A methionine on a helix, lying beside an exposed β-strand and flanked by charged side chains, marked the binding site on bacterial ferrous iron transport protein A. Every structure and binding outcome described here was predicted by computation, not measured.

Target sequence: MKIRDMQPGQTGKVTAFTGTDKAYRHKLLRMGLRKGVEFKLVRKAPMGDPVEVEINGSNLTLRKAEADVVDVEVVIGH

Starting minibinder, 70 residues: GPEEEELSLEEALKKYPEFVREIIKRYGPGIKSIKFILGGKYYILEDENGKKSIHAVAPELDELWKKIRQ

The predicted pose of the binder on its target:
């Protein structure tokens, strides 16, 4: 599933990256969105752009196009 | 200019007053500095406690931002 499919307050886990844009992938990795990391969806703006996530206590706001390259699963029990 | 531009809040307010007021409205108070990266498409906020956050320029601010950065 994608971050756009999550609801604010849910915890997600990054499972993979879909797409060929290496610049976006490198930026996401440097900002802490790497395979296996858990994050909290803080909010989605109207139309899903941008979205804001929290990783290890730090906030990261992404454009929809960047978020859409990330595959996630919702972590139940958080 | 360079891809990165780091400004204190006071410097940023002087250079980009309308844009920075929107940033303060969304993420203030307590912002100490703003660092523009990736040609101004992103910015890093550092608060008074040293905590950093990274933000894309929101789509509704794109036109304001283009008008301000010549």
């Amino acid at each position: 599933m994608k971050i756009r499919d999550m609801q604010p307050g849910q915890t997600g886990k990054v499972t993979a990256f879909t797409g060929t844009d290496k610049a976006y992938r490198h930026k996401l990795l440097r900002m802490g969105l790497r395979k296996g990391v858990e994050f909290k969806l803080v909010r989605k703006a109207p139309m899903g752009d941008p979205v804001e996530v929290e990783i290890n206590g730090s906030n990261l706001t992404l454009r929809k196009a960047e978020a859409d390259v990330v595959d996630v699963e919702v972590v139940i029990g958080h | 200019g360079p891809e990165e531009e780091e400004l204190s809040l006071e410097e940023a307010l002087k250079k980009y007053p309308e844009f920075v007021r929107e940033i303060i409205k969304r993420y203030g108070p307590g912002i100490k500095s703003i660092k523009f990266i990736l040609g101004g498409k992103y910015y890093i906020l550092e608060d008074e406690n040293g905590k950093k956050s990274i933000h894309a320029v929101a789509p509704e601010l794109d036109e304001l931002w283009k008008k301000i950065r010549q």

The binder's fourth strand paired with the target's, using backbone hydrogen bonds from Ile54 and Ala56 to target Asn59 and Thr61. On one side, binder Tyr42 and Ile54 covered that methionine, Met31. On the other, the binder's last helix and the loop before it met target Asp49, Pro50 and Arg63. Each variant was made from the working design, the best sequence up to that point.

The first substitution was Tyr42→Phe, in the binder's third strand, where the tyrosine lay against target Lys27, Met31 and Glu66 and hydrogen-bonded to the glutamate. The variant was predicted to bind worse and was set aside. It had no reliable pose, but the hydroxyl may have mattered as this design's only hydrogen bond to Glu66.

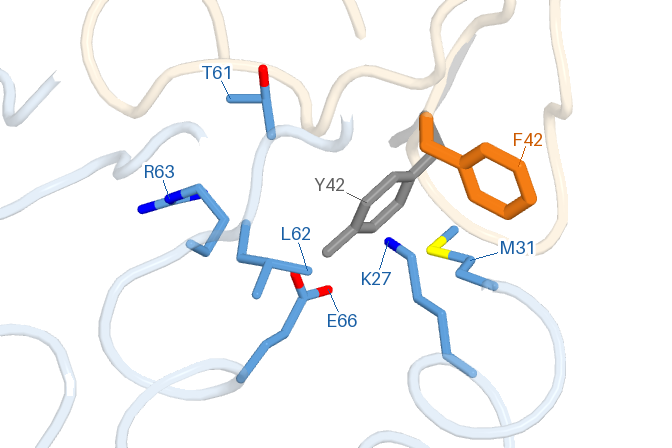
Tyr42→Phe is shown with the old side chain in gray, the new one in orange, and target residues including Lys27, Met31 and Glu66 in blue. Each close-up shows one of several predicted models, with close polar atoms joined by dashes; the discussion ignores those that don't recur across predictions.

Tyr42→Leu exchanged the same ring and hydroxyl for a branched aliphatic group. This was predicted to be deleterious, so tyrosine stayed. The binder could not be placed with confidence, though leucine would likewise have left target Glu66 without its partner.

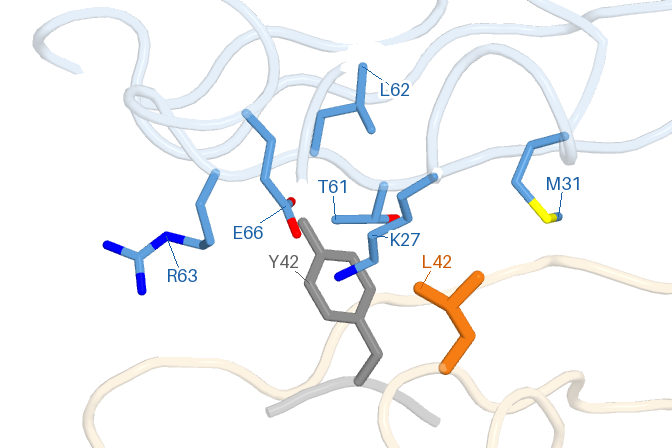
Tyr42→Leu is shown near target Lys27, Met31 and Glu66.

Ala56→Ser changed a fourth-strand residue that paired with target Thr61 and rested against Leu62 and Arg63. Predicted to bind better, this variant became the working design. Serine kept the strand pairing and added hydrogen bonds to target Lys27, Glu66 and the Thr61 backbone. A small hydroxyl apparently suited this polar spot well enough to outweigh two lost contacts, binder Tyr42 with target Met31 and binder Ile54 with target Leu60.

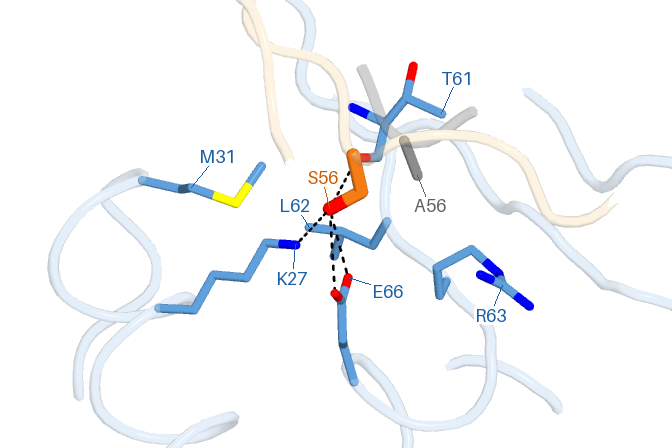
Ala56→Ser is shown among target Lys27, Thr61, Leu62 and Glu66.

Tyr27→Ser and Tyr42→Trp came together. Binder Tyr27, in the second helix, only grazed target Thr61, while Tyr42 now leaned on target Lys27. The pair was predicted to be strongly deleterious and was dropped. No dependable pose emerged; the indole may have been too bulky, or removing the helix's tyrosine may have loosened the binder's fold.

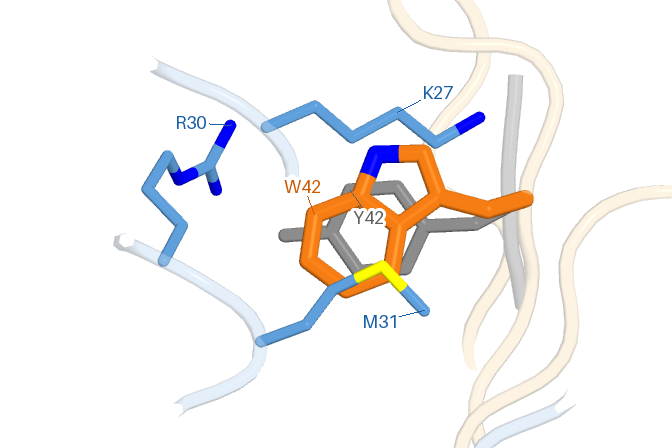
Tyr42→Trp appears beside target Lys27, Arg30 and Met31.

Lys51→Thr and His55→Leu both altered the pairing strand, where the lysine hydrogen-bonded to the backbone of target Gly57 and the histidine touched and hydrogen-bonded to target Thr61. The variant was predicted to bind far worse and was not kept. Its placement was uncertain, but leucine's side chain cannot hydrogen-bond, and threonine probably lacked lysine's reach.

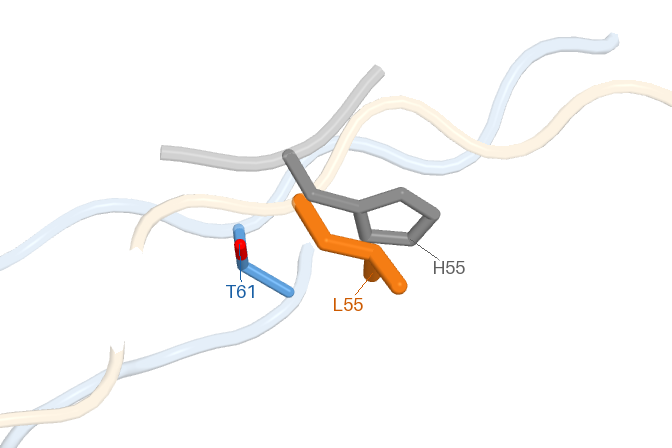
His55→Leu is drawn with target Thr61.

The next variant combined His55→Gln, Ser56→Ile and Pro59→Gln. The histidine and serine held target Thr61, the serine also bonded to Lys27 and Glu66, and the proline, in the binder's third helix, sat against target Asp49 and Arg63. Much worse binding was predicted, and all three were discarded. Without a trustworthy pose the cause stayed open, although isoleucine would put hydrophobic bulk where a hydroxyl had fitted.

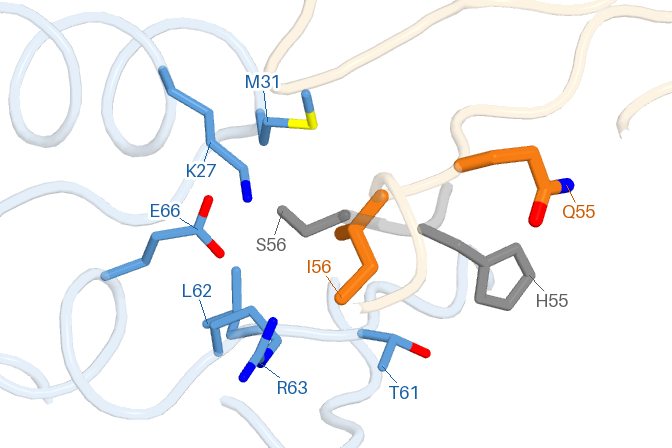
Ser56→Ile and His55→Gln are shown with target Lys27, Thr61 and Glu66.

Arg21→Glu changed a second-helix residue with no lasting target contact, and Ala58→Pro a loop residue touching target Pro50. Together they were predicted to be highly deleterious, and neither was retained. The complex was too uncertain to explain this. Proline could have distorted the loop, or the charge reversal could have unsettled the binder itself.

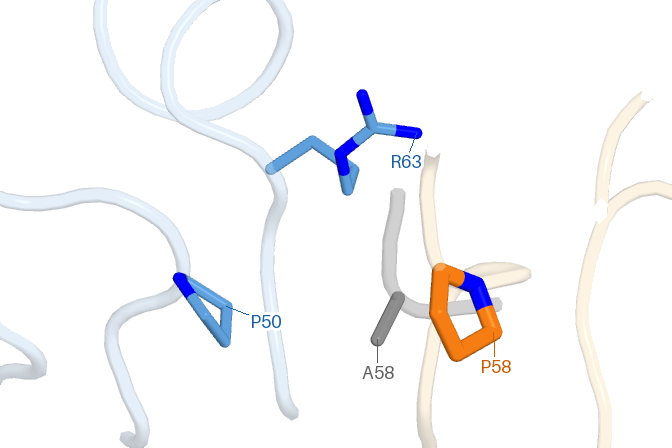
Ala58→Pro appears near target Pro50 and Arg63.

Pro59→Gly, made alone, removed the ring that lay against target Asp49 and Arg63. The variant was predicted to bind far worse, so proline remained. No clear pose was found, but glycine plausibly cost both a packing surface and rigidity at the start of the helix.

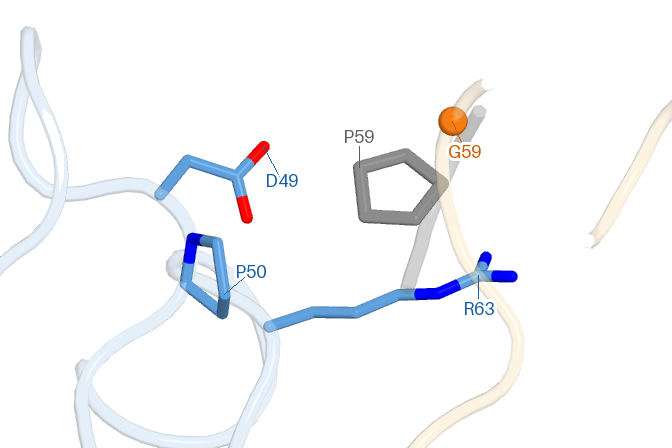
Pro59→Gly is drawn with target Asp49, Pro50 and Arg63.

Pro59→Thr replaced the same proline, alongside Tyr27→Val at the binder's glancing contact with target Thr61. This pair was predicted to be strongly deleterious and was rejected. Again the binding mode was unresolved, though the result fitted a preference for proline at binder position 59.

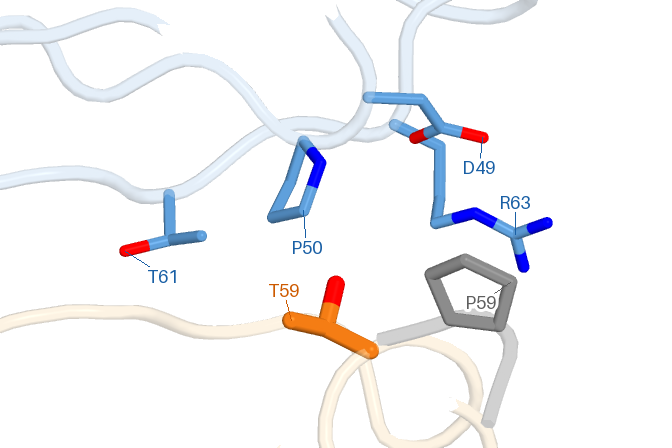
Pro59→Thr, laid onto the earlier design's pose, is shown with target Asp49, Pro50 and Arg63.

Lys41→Asp, Tyr42→Glu and Ala58→Ser followed. The third-strand lysine sat near the like charge of target Arg63, the tyrosine touched target Lys27, and the alanine met target Pro50. The variant was predicted to bind worse and went no further. Glu42 formed salt bridges with target Lys27 and Arg30, Ser58 still met Pro50, and Asp41 found no steady partner, while binder Ser56 lost its contact with target Leu62. Exposed salt bridges may have been poor compensation for an aromatic ring, but no substitution was isolated.

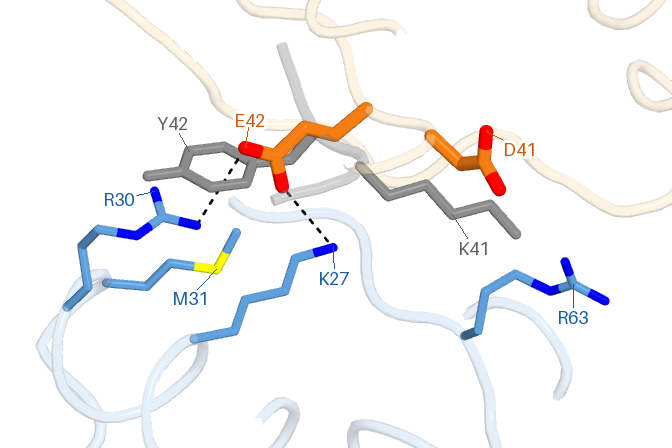
Tyr42→Glu and Lys41→Asp are shown with target Lys27, Arg30 and Arg63.

Lys52→His and Ser56→Met returned to the fourth strand. The lysine just brushed target Ser58 and Asn59, whereas the serine bonded to target Lys27, Thr61 and Glu66. Binding was predicted to be far worse, leaving the working design unchanged. There was no reliable structure to inspect, but methionine was probably too long and nonpolar for the serine's niche.

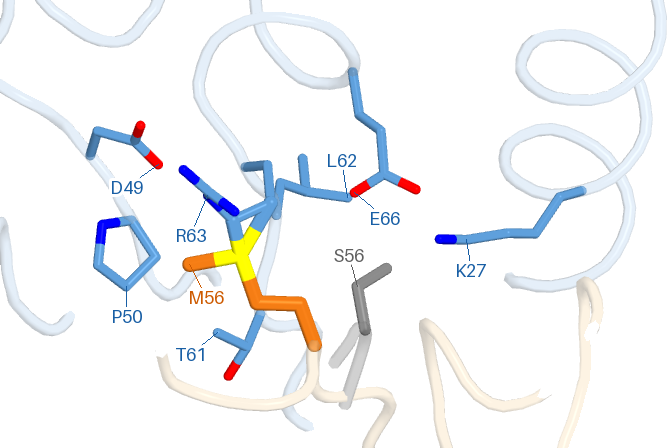
Ser56→Met appears among target Lys27, Thr61, Leu62 and Glu66.

Gly40→Asp was paired with Tyr42→Phe. The loop glycine made a backbone hydrogen bond to target Lys27, against which the tyrosine also rested. The combination was predicted to be beneficial and became the working design. Asp40 kept the backbone bond and formed a salt bridge with target Arg30, as did binder Glu4, while Phe42 lay across target Lys27, Arg30 and Met31. Binder Ile54 regained target Leu60, although hydrogen bonds were lost from the Ser56 side chain to the target's Thr61 backbone and from the binder's Val57 backbone to target Arg63.

Phenylalanine alone had been unfavorable in the starting design. Perhaps Ser56, now bonded to target Glu66, had made the tyrosine hydroxyl dispensable, or perhaps Asp40 outweighed its loss.

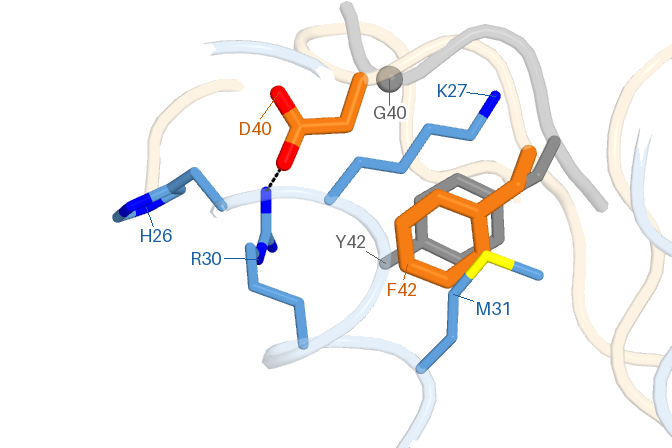
Tyr42→Phe and Gly40→Asp are drawn with target His26, Lys27, Arg30 and Met31.

Lys41→Asn altered a residue whose backbone bonded to target Lys27 and whose positive charge lay near target Arg63. The variant was predicted to bind better and was carried forward. Asparagine preserved the backbone bond and added no contact, so relief of charge repulsion was the likely reason.

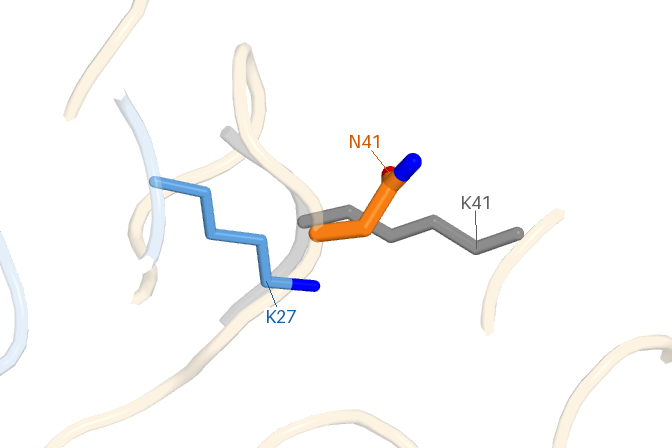
Lys41→Asn is shown beside target Lys27.

Ala58→Tyr and Asp62→Leu changed a loop alanine that now only skimmed target Pro50 and Arg63, and a third-helix aspartate salt-bridged to that arginine. They were predicted to be severely deleterious and were left behind. Tyrosine reached target Pro50 and Thr61, and binder Asp40 gained packing against target Lys27, but the bridge to Arg63 vanished. Binder Lys51 and Pro59 also let go of target Gly57 and Asp49, respectively, suggesting that the binder had shifted.

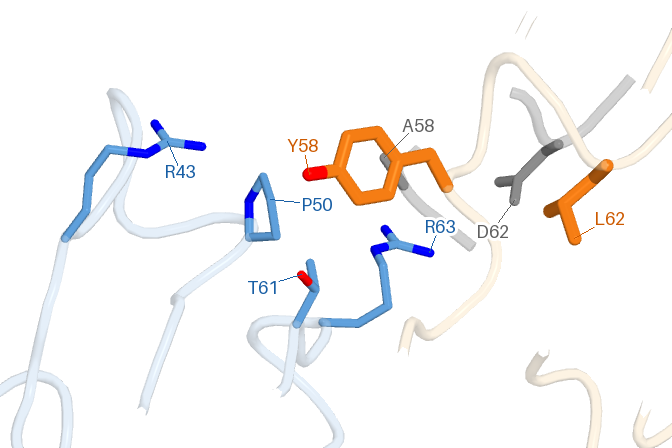
Ala58→Tyr and Asp62→Leu appear with target Pro50, Thr61 and Arg63.

Asp40→Phe came with Ile54→Thr. The aspartate bridged to target Arg30, and the isoleucine covered target Met31 and Leu60 from the pairing strand. The net effect was predicted to be about neutral, and the working design stood. Phe40 traded the salt bridge for packing against target His26, Lys27 and Arg30, possibly an even exchange. Threonine, β-branched like isoleucine, kept the same packing partners and backbone bonds.

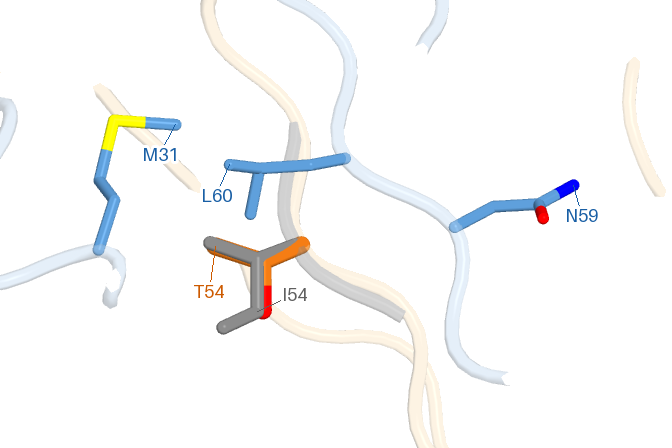
Ile54→Thr is drawn with target Met31, Asn59 and Leu60.

Ile54→Ala and Ser56→Val changed both strand-pairing residues, the first lying on target Met31 and Leu60, the second bonded to target Lys27 and Glu66. Predicted to bind much worse, the variant was abandoned. It gave no convincing pose; alanine presumably covered less of the hydrophobic patch, and valine could not replace the serine's side-chain hydrogen bonds.

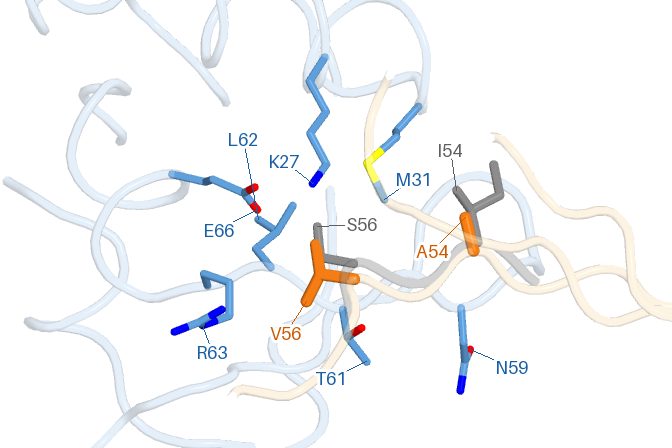
Ser56→Val and Ile54→Ala are shown with target Lys27, Met31, Thr61 and Glu66.

Ala58→Phe alone enlarged the loop residue that lightly touched target Pro50 and Arg63. It was predicted to be deleterious, so alanine stayed. The ring met target Pro50 and Thr61, and binder Asp40 gained a hydrogen bond to target His26, yet binder Pro59 lost target Asp49. The same loss had accompanied tyrosine here, suggesting that a large ring displaced the neighboring proline.

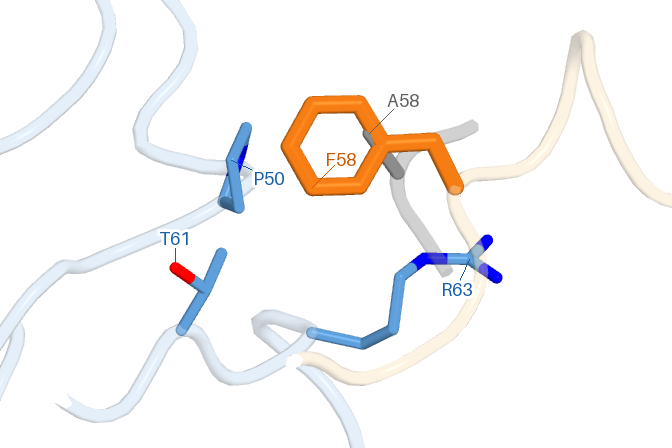
Ala58→Phe appears beside target Pro50, Thr61 and Arg63.

Ile37→Asp, Ile54→Thr and Arg69→Lys were made together. Ile37, in the second strand, scarcely reached target Arg30, Ile54 lay on target Met31 and Leu60, and Arg69, in the third helix, had no stable target contact. This variant was predicted to bind better, and all three were kept. Asp37 formed another salt bridge to Arg30, Thr54 preserved the isoleucine's contacts, and Lys69 remained unengaged. The new bridge was the most plausible contributor, although it was never tested alone.

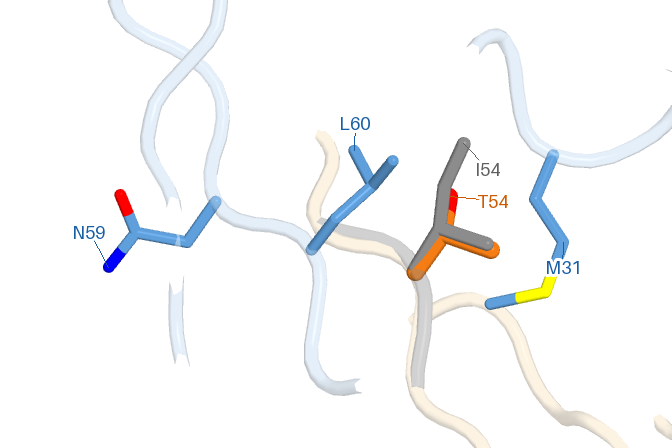
Ile54→Thr is shown against target Met31, Asn59 and Leu60.

That variant was the best of the run, with a confidently modelled interface, and was predicted to bind far better than the starting design.

Final sequence: GPEEEELSLEEALKKYPEFVREIIKRYGPGIKSIKFDLGDNFYILEDENGKKSTHSVAPELDELWKKIKQ

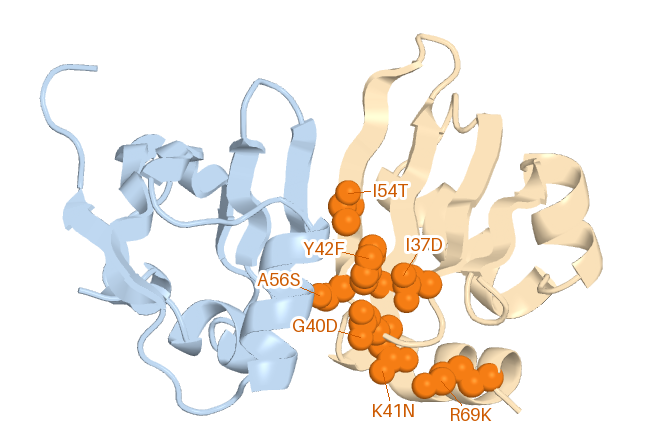
The final complex is shown with the target in pale blue, the binder in pale orange, and side chains that differ from the start as orange spheres.

Overall, the predictions favored a binder strand paired with target Asn59 and Thr61. That strand carried a β-branched isoleucine or threonine at position 54 over target Met31 and Leu60, a hydrogen-bonding histidine at 55, and a small serine at 56 reaching target Lys27 and Glu66. Facing the target's helix, they favored phenylalanine at binder position 42 once Ser56 and Asp40 were present, a neutral asparagine at 41, and acidic residues at 4, 37 and 40 around target Arg30. On the other flank, they favored the binder's small Ala58, rigid Pro59 and acidic Asp62 against target Asp49, Pro50 and Arg63.

They argued against a positive charge near target Arg63, an aromatic ring at binder position 58, and loss of Pro59. Larger hydrophobic residues at 56, tryptophan or glutamate at 42, and replacement of His55 or Asp62 also looked best avoided, though each was seen only alongside other substitutions.